# An antibody Fv against a DUF4189 domain-containing protein

The target is a DUF4189 domain-containing protein from Notoacmeibacter sp.

Target sequence (residues written without a prefix): MKTGLLKSAFVCCMLATGLAGITPAFAQDYYGAIAYSPERGAWGWAKDYQSQDEAEDRAMEECEQRSDGTECRVATWFRNGCGSLASGPNGWGADWGNSDWEAATKAMERCSEHSKDCKVKEKICVQQ

Starting Fv (heavy chain H: and light chain L:, each numbered sequentially): VH: QVQLQQSGPELVKPGASVKISCKASGYTFTDYYINWVKQRPGQGLEWIGRILSLYNRINYSEKFKGKATLTADKSSSTAYMHLSSLTSVDSAVYFCARRLFRPKKYYVMDYWGQGTSVTVSS VL: DILLTQSPAILSVSPGERVSLSCRASQSIGNHLHWYQQRTNGSPRPLIKYASILESGIPSRFSGSGSGTDFTLNINSVESEDIADYFCQQTFGREPTFGAGTKLELK

Modelled complex:
């Protein structure tokens, strides 16, 4: 885990004019979301947005286009990680994690609380 | 020319309901959310919720669930907010405001209605 | 919920003064902070979007800066028509929220 370029920005940056030219080495947050319509069996997703609201709106837009209308809801959102959707005949689940495997495992667990025969429908990770 | 025209002032008794309208003109109504915002005298702004008429997509602030109900009529380009079980804390000016629903480009409420004053008095 | 704290609550100024209005977020919101002006008996109008981008038709004496949690609206030389309430708004989280506002008034 890299930290630190900003540690010099508020005290030491007055000393080094060259720091203004250094590419930020630490995190820019990336957001994603998955939206789902259980009634229609349709979903949409978004990734690599810079806010939760923007990611959720885009995922909802995609879900609504594919469901031909309403009944979409945000199933999960995630920051600097991965999300997954699972569904079965009688229920669904969604969750997030630091890897697509973790997200999918947790989505399957949530789905299994409500349904048998759950299957992963989607896995999405934001960049870096 | 973009315009959001709201219905006139309301004076009501506690326990009553009101329905405020917001008629849009000068743009494609289905391309924008209509947001609703509450402003009590001398206070800041509180977001109530929003509706996208294209998909009848509605989001409410948790604080206003059960208090506000949003609807829209695409044929008249009009959004409505129904406020129920009014008490003195509901006395406020209520604004509608549009926001583009395709957020990559733009996320501000760029045009606002003139406001509708609701006064709840015993 | 993301809380926006504006300070000062009231700022008294003379025409020609430079002023700065503060908005602080309870968590990092990147640059998803917007500023609105509301004159007495008027509706809010947008001034600045995404922390620093001036809206069309807004005088250049207005500017904004900041990212993360600390944001500033500047008016380089206050004019009498700038007397109004100023609100910040975030669109980063699930629900948009507003600050309580800063009332700018004549001294």
């Amino acid at each position: 885990m890299k930290t630190g370029l900003l540690k010099s920005a508020f005290v030491c940056c007055m000393l080094a004019t060259g720091l203004a030219g250094i590419t930020p080495a630490f995190a820019q947050d990336y957001y994603g979301a998955i939206a789902y319509s259980p009634e229609r069996g349709a979903w949409g997703w978004a990734k690599d947005y810079q806010s939760q609201d923007e990611a959720e709106d885009r995922a909802m837009e995609e879900c609504e286009q594919r469901s031909d209308g309403t009944e979409c809801r945000v199933a999960t959102w995630f920051r600097n990680g991965c999300g997954s959707l699972a569904s079965g005949p009688n229920g669904w689940g969604a969750d997030w994690g630091n890897s697509d495997w973790e997200a999918a495992t947790k989505a399957m667990e949530r789905c299994s609380e409500h349904s048998k025969d759950c299957k992963v429908k989607e896995k999405i990770c934001v960049q870096q | 020319q973009v315009q959001l025209q709201q219905s006139g002032p309301e004076l009501v008794k506690p326990g009553a309901s009101v329905k405020i309208s917001c008629k849009a003109s000068g743009y494609t109504f289905t391309d924008y959310y209509i947001n609703w915002v509450k402003q009590r005298p001398g206070q800041g702004l509180e977001w109530i919720g929003r509706i996208l008429s294209l998909y009848n997509r509605i989001n409410y602030s948790e604080k206003f669930k059960g208090k506000a109900t949003l609807t829209a009529d695409k044929s008249s380009s009009t959004a409505y907010m129904h406020l129920s079980s009014l008490t003195s804390v509901d006395s406020a000016v209520y604004f509608c405001a549009r926001r583009l629903f395709r957020p990559k480009k733009y996320y501000v409420m760029d045009y606002w209605g003139q406001g509708t004053s609701v006064t709840v008095s015993s | 919920d993301i809380l926006l704290t504006q300070s000062p609550a009231i700022l008294s100024v003379s025409p020609g003064e430079r002023v700065s209005l503060s908005c602080r977020a309870s968590q990092s919101i990147g640059n998803h902070l917007h500023w609105y002006q509301q004159r007495t008996n008027g509706s809010p109008r947008p001034l600045i979007k995404y922390a620093s981008i001036l809206e069309s038709g807004i005088p250049s004496r207005f500017s904004g800066s900041g990212s993360g949690t600390d944001f500033t609206l500047n008016i380089n030389s206050v004019e009498s028509e700038d007397i109004a309430d100023y609100f910040c708004q975030q669109t980063f989280g699930r629900e948009p929220t507003f600050g309580a506002g800063t009332k700018l008034e004549l001294k």

All structures and binding effects described here are computational predictions, not measurements.

## CDR-L3 and the heavy-chain loops

The first candidate changes the binder by L:G93M, and what follows is a large impairment of predicted binding. L:G93, in CDR-L3, only grazes Q52 and D53 on a target helix. Methionine adds bulk and restricts a flexible backbone, but the variant cannot be placed reliably on the target, so its contacts offer no explanation. The starting design remains the parent sequence.

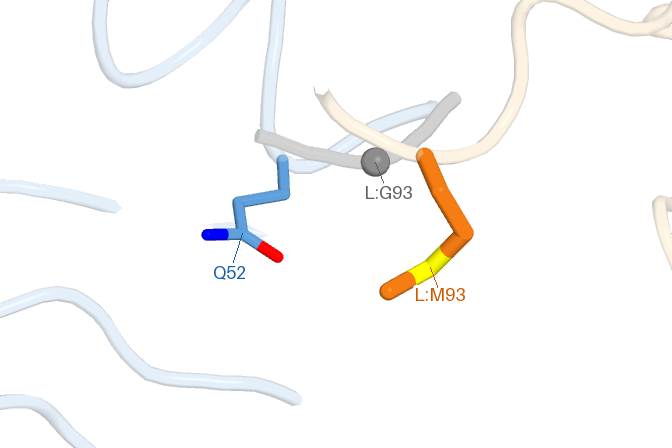
L:G93M beside Q52, with the old side chain in gray, the new one in orange and target residues in blue. Each close-up shows one of several predicted models, with close polar atoms joined by dashes; the description keeps to bonds found in a majority of the models.

Engineered together into the parent sequence, H:R50K, H:Y55F and L:G93S loosen predicted binding. In CDR-H2 of the parent, H:R50 forms salt bridges with D53 and D57, while H:Y55 rests against E64 and G69. Lysine keeps the charge but lacks arginine's broad hydrogen-bonding head, phenylalanine drops a hydroxyl, and serine adds a small side chain near Q52. The model settles on no dependable arrangement, and blame cannot be assigned to any one edit.

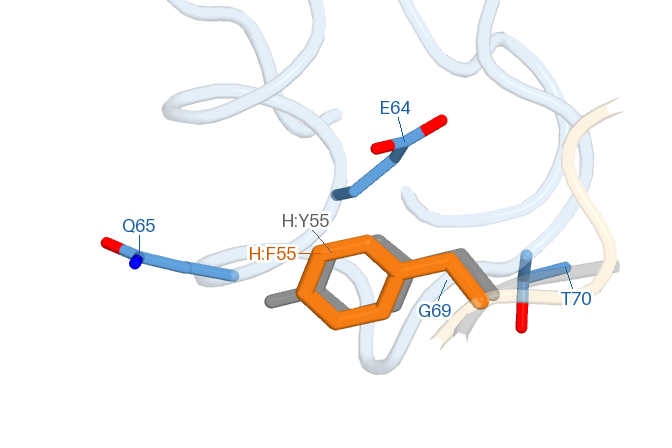
H:Y55F with target residues E64, Q65, G69 and T70.

Judged against the parent sequence, the combination of H:R50H, H:Y55G, H:Y107K and L:R94H confers greatly diminished predicted binding. It removes the arginine paired with D53 and D57, the ring beside E64, and the CDR-H3 tyrosine that lies against D53 and E54 and hydrogen-bonds to D57. L:R94 only brushes Q52, D53 and E56. Histidine is shorter than arginine and mostly neutral, so it is probably a poor substitute near these acids, although the variant's position is too uncertain to confirm this.

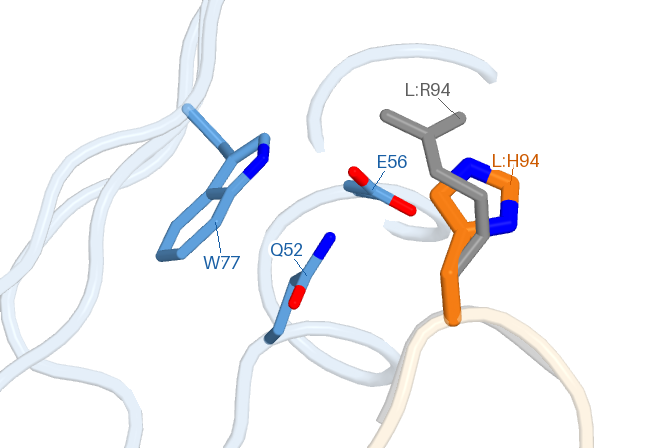
L:R94H near Q52, E56 and W77, with the variant laid onto the parent's pose.

When H:F101Y, H:K105S and L:R94K are put into the binder, predicted affinity falls sharply. H:F101, in CDR-H3, leans against E61, whereas H:K105 has no lasting contact and L:R94 only marginal ones. The chemical changes look modest: an added hydroxyl, a lost charge and an exchange of basic residues. Yet no reliable complex emerges, and the parent's contacts do not account for so large a loss.

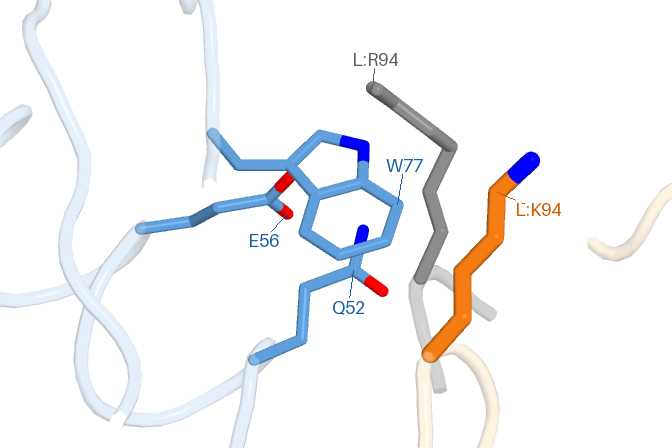
L:R94K with target residues Q52, E56 and W77.

With H:R50Y, H:Y107V, L:H32D and L:Y50D, interaction with the target is predicted to be strongly disfavoured. The heavy-chain edits remove both a positive charge and a hydrogen bond donor from around D57. The light-chain edits put aspartates where L:H32 meets S51 and L:Y50 skims E54. An acidic surface would plausibly repel this more negative binder, but the placement is again uncertain. None of the edits so far is carried forward.

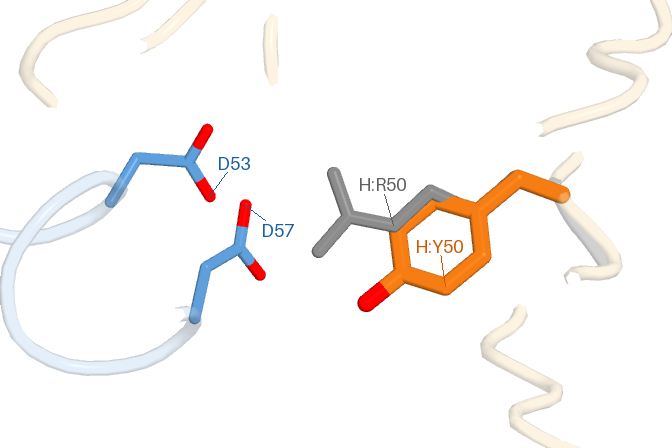
H:R50Y near D53 and D57, with the variant superimposed on the parent's pose.

## CDR-H3 and the light-chain loops

The candidate combining H:F101Y, H:Y106D, L:F92S and L:G93M is predicted to bind far more tightly, and it becomes the parent sequence. L:S92 gives up the phenylalanine's contacts with Y31 and S51 but keeps the backbone-to-backbone hydrogen bond with Q52. L:M93 now lies against Q52 and the strand residue W77, whose indole suits a flexible, nonpolar side chain, and L:R94 gains a backbone hydrogen bond to Q52. In the heavy chain, H:Y101 only grazes D57 and E61, and position 106 stays out of steady contact. H:R50 loses its salt bridge to D57, and H:R57 no longer presses against E64.

Because L:G93M alone is strongly unfavourable, its effect evidently depends on its companions. Shrinking L:F92 may let the loop accommodate methionine, but no candidate isolates that pairing. H:F101Y has likewise appeared in both a losing and a winning combination.

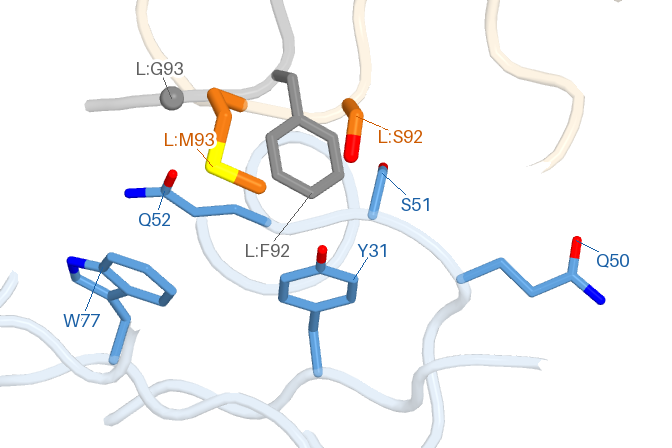
L:F92S and L:G93M with target residues Y31, Q50, S51, Q52 and W77.

The binder is next changed by H:K104E alone, and the result is enhanced predicted binding. In the parent, this CDR-H3 lysine makes a backbone hydrogen bond to E54, whereas the glutamate forms a salt bridge with R58. Although the helix is mostly acidic, R58 gives it a locally positive spot, and the reversal probably replaces repulsion with attraction. The edit is carried forward.

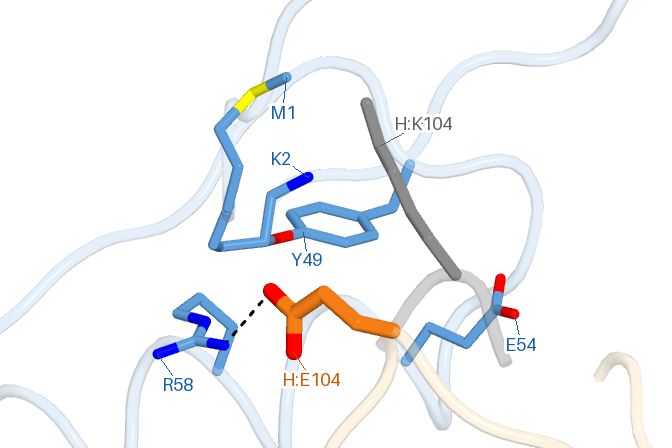
H:K104E with target residues M1, K2, Y49, E54 and R58.

Introduced into this new parent sequence, H:L100S, L:I29V and L:H32N tighten predicted binding further, and all are retained. Neither H:100 nor L:29 makes steady contact before or after, so any effect of theirs is presumably on loop shape. In CDR-L1, L:H32 by now sits against Q50, S51 and E54 and hydrogen-bonds to E54. The smaller asparagine trades these contacts for a hydrogen bond to the backbone of Q50. An amide suits an exposed backbone group, but the gain belongs to the edits as a set.

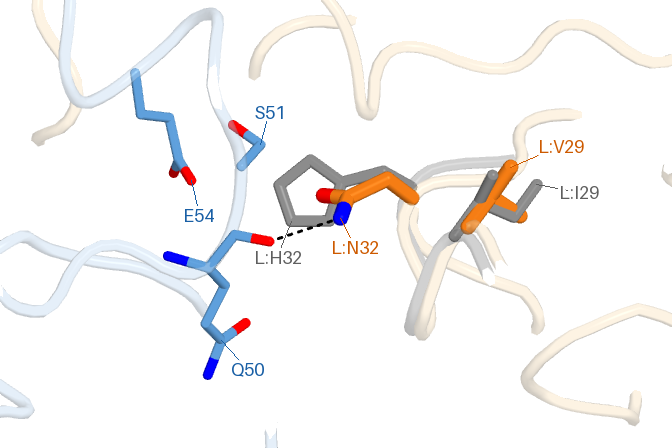
L:H32N and L:I29V with target residues Q50, S51 and E54.

## CDR-H1 and the flanks of the helix

Relative to the parent sequence, H:Y33R, H:R102K, L:N31W and L:M93W together confer much weaker predicted binding. In CDR-H1, H:Y33 touches and hydrogen-bonds to D57, while its arginine replacement forms salt bridges with E54, D57 and E61. H:K102 loses the arginine's salt bridge with E61 and merely brushes Q50. Position L:31 goes from grazing Q50 to lying against F26, and L:W93 contacts W77 and R79 instead of Q52 and W77.

The binder shifts as a whole. H:R50 regains D57 and H:Y55 hydrogen-bonds to R58, but H:R99 loses its salt bridge with D57, H:Y55 leaves E64 and H:Y101 leaves E61. The new charge pairs and larger rings apparently fail to compensate for the disturbed fit, and the candidate is dropped.

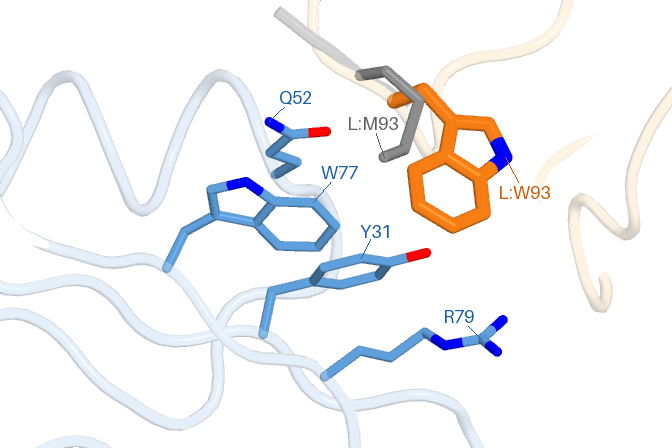
L:M93W with target residues Y31, Q52, W77 and R79.

Putting H:Y33H, H:E104G and L:R94S into the binder makes predicted affinity fall steeply. The shorter H:H33 scarcely reaches D57, and H:G104 cannot pair with R58. L:R94, which in the current parent has a salt bridge with E56 as well as its backbone hydrogen bond to Q52, loses both on becoming serine. H:Y101 also slips off E61. Each edit removes a polar anchor, which probably explains the loss, though their shares are unknown. The parent sequence stands.

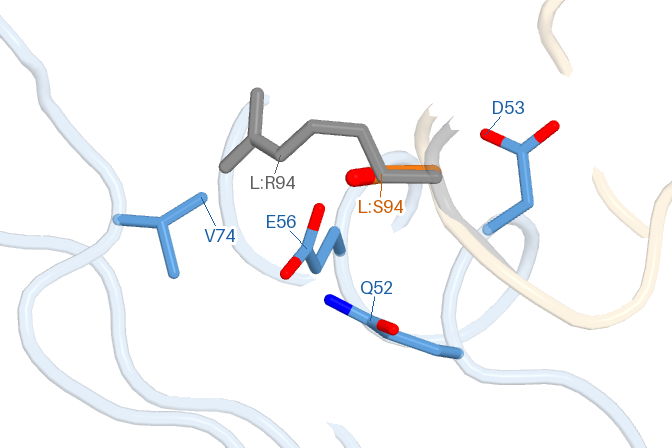
L:R94S with target residues Q52, D53, E56 and V74.

## CDR-H3 against the helix

Under the single edit H:P103V, the modelled interaction is strongly disfavoured. Proline and valine both nestle against Y49, E54 and R58, so contact partners do not explain the difference. The binder does shift, however, which suggests that the proline ring holds CDR-H3 in a shape that valine cannot maintain. Proline is kept.

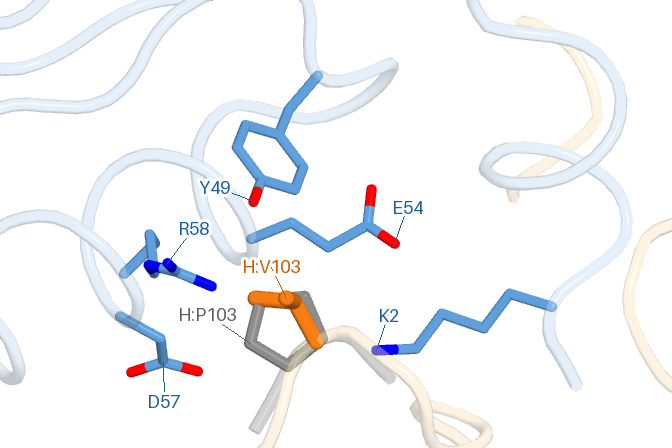
H:P103V with target residues K2, Y49, E54, D57 and R58.

The candidate with H:Y107A is predicted to bind far more loosely than the parent sequence. The tyrosine lies along D53, E54 and D57 and hydrogen-bonds to D57, whereas alanine makes no lasting contact. H:R50 recovers its salt bridge with D57, but this apparently cannot make up for the missing ring and hydroxyl.

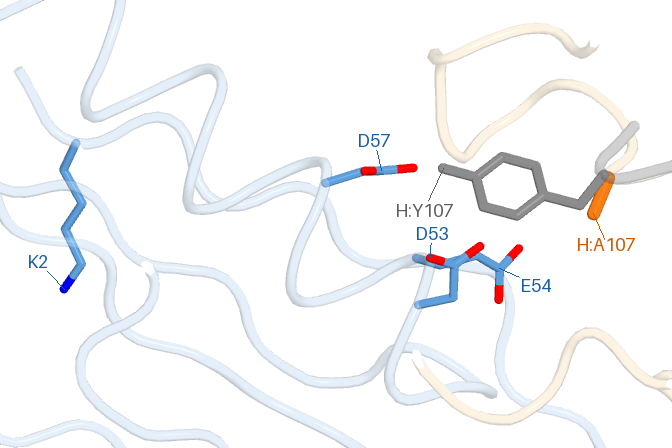
H:Y107A with target residues K2, D53, E54 and D57.

Changing the same parent by H:Y107D brings a large impairment of predicted binding. The binder adopts a different pose, in which the aspartate forms a salt bridge with R73. In the original arrangement its carboxylate would face D53, E54 and D57, so repulsion probably adds to the cost of losing the ring.

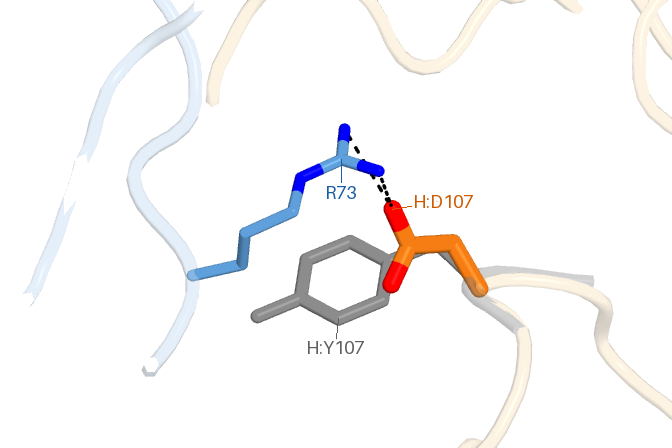
H:Y107D near R73, with the parent binder laid onto the new pose.

Engineered into the parent sequence, H:Y107H greatly loosens predicted binding. Histidine still lies against D53 and E54 and hydrogen-bonds to D53 and D57, but H:Y33 no longer rests against D57, nor H:P103 against E54. Taken with the alanine and aspartate results, this suggests that hydrogen bonding is insufficient here, and that tyrosine's size also helps seat its neighbours. None of these replacements is retained.

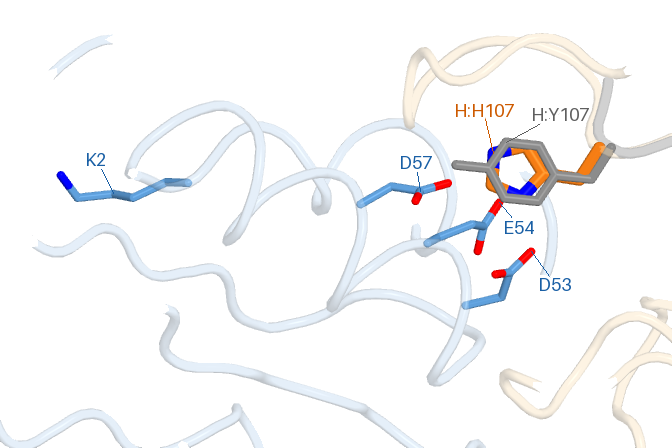
H:Y107H with target residues K2, D53, E54 and D57.

## The interface as a whole

The best design is the eighth candidate, which carries H:L100S, H:F101Y, H:K104E, H:Y106D, L:I29V, L:H32N, L:F92S and L:G93M. It is predicted to bind far better than the starting Fv, and its interface is modelled with confidence.

Final sequence: VH: QVQLQQSGPELVKPGASVKISCKASGYTFTDYYINWVKQRPGQGLEWIGRILSLYNRINYSEKFKGKATLTADKSSSTAYMHLSSLTSVDSAVYFCARRSYRPEKDYVMDYWGQGTSVTVSS VL: DILLTQSPAILSVSPGERVSLSCRASQSVGNNLHWYQQRTNGSPRPLIKYASILESGIPSRFSGSGSGTDFTLNINSVESEDIADYFCQQTSMREPTFGAGTKLELK

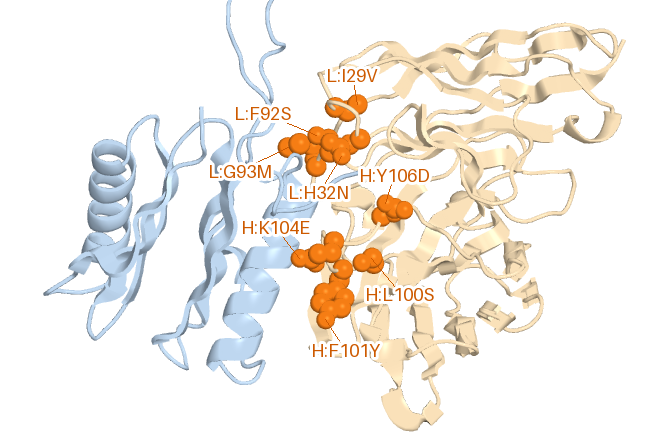
The final complex, with the target in pale blue, the binder in pale orange and side chains that differ from the start as orange spheres.

The predictions favour a binder that matches the target helix charge by charge. Arginines meet its acids: H:R50 at D53, H:R99 at D53 and D57, H:R57 at D57 and E64, H:R102 at E61 and L:R94 at E56. Opposite R58, glutamate at H:104 is preferred to lysine. Single edits also support proline at H:103 and tyrosine at H:107, while the value of the arginines, and of H:Y33 at D57 and H:Y55 at E64, is inferred from contacts and combined edits.

On the light chain, the favoured combination has asparagine at L:32 for the Q50 backbone, serine at L:92 keeping the backbone hydrogen bond to Q52, and methionine at L:93 against W77. The predictions argue against introducing that methionine alone, placing a carboxylate among D53, E54 and D57, shortening the polar anchors, or pursuing extra salt bridges and bulk at the expense of the existing fit.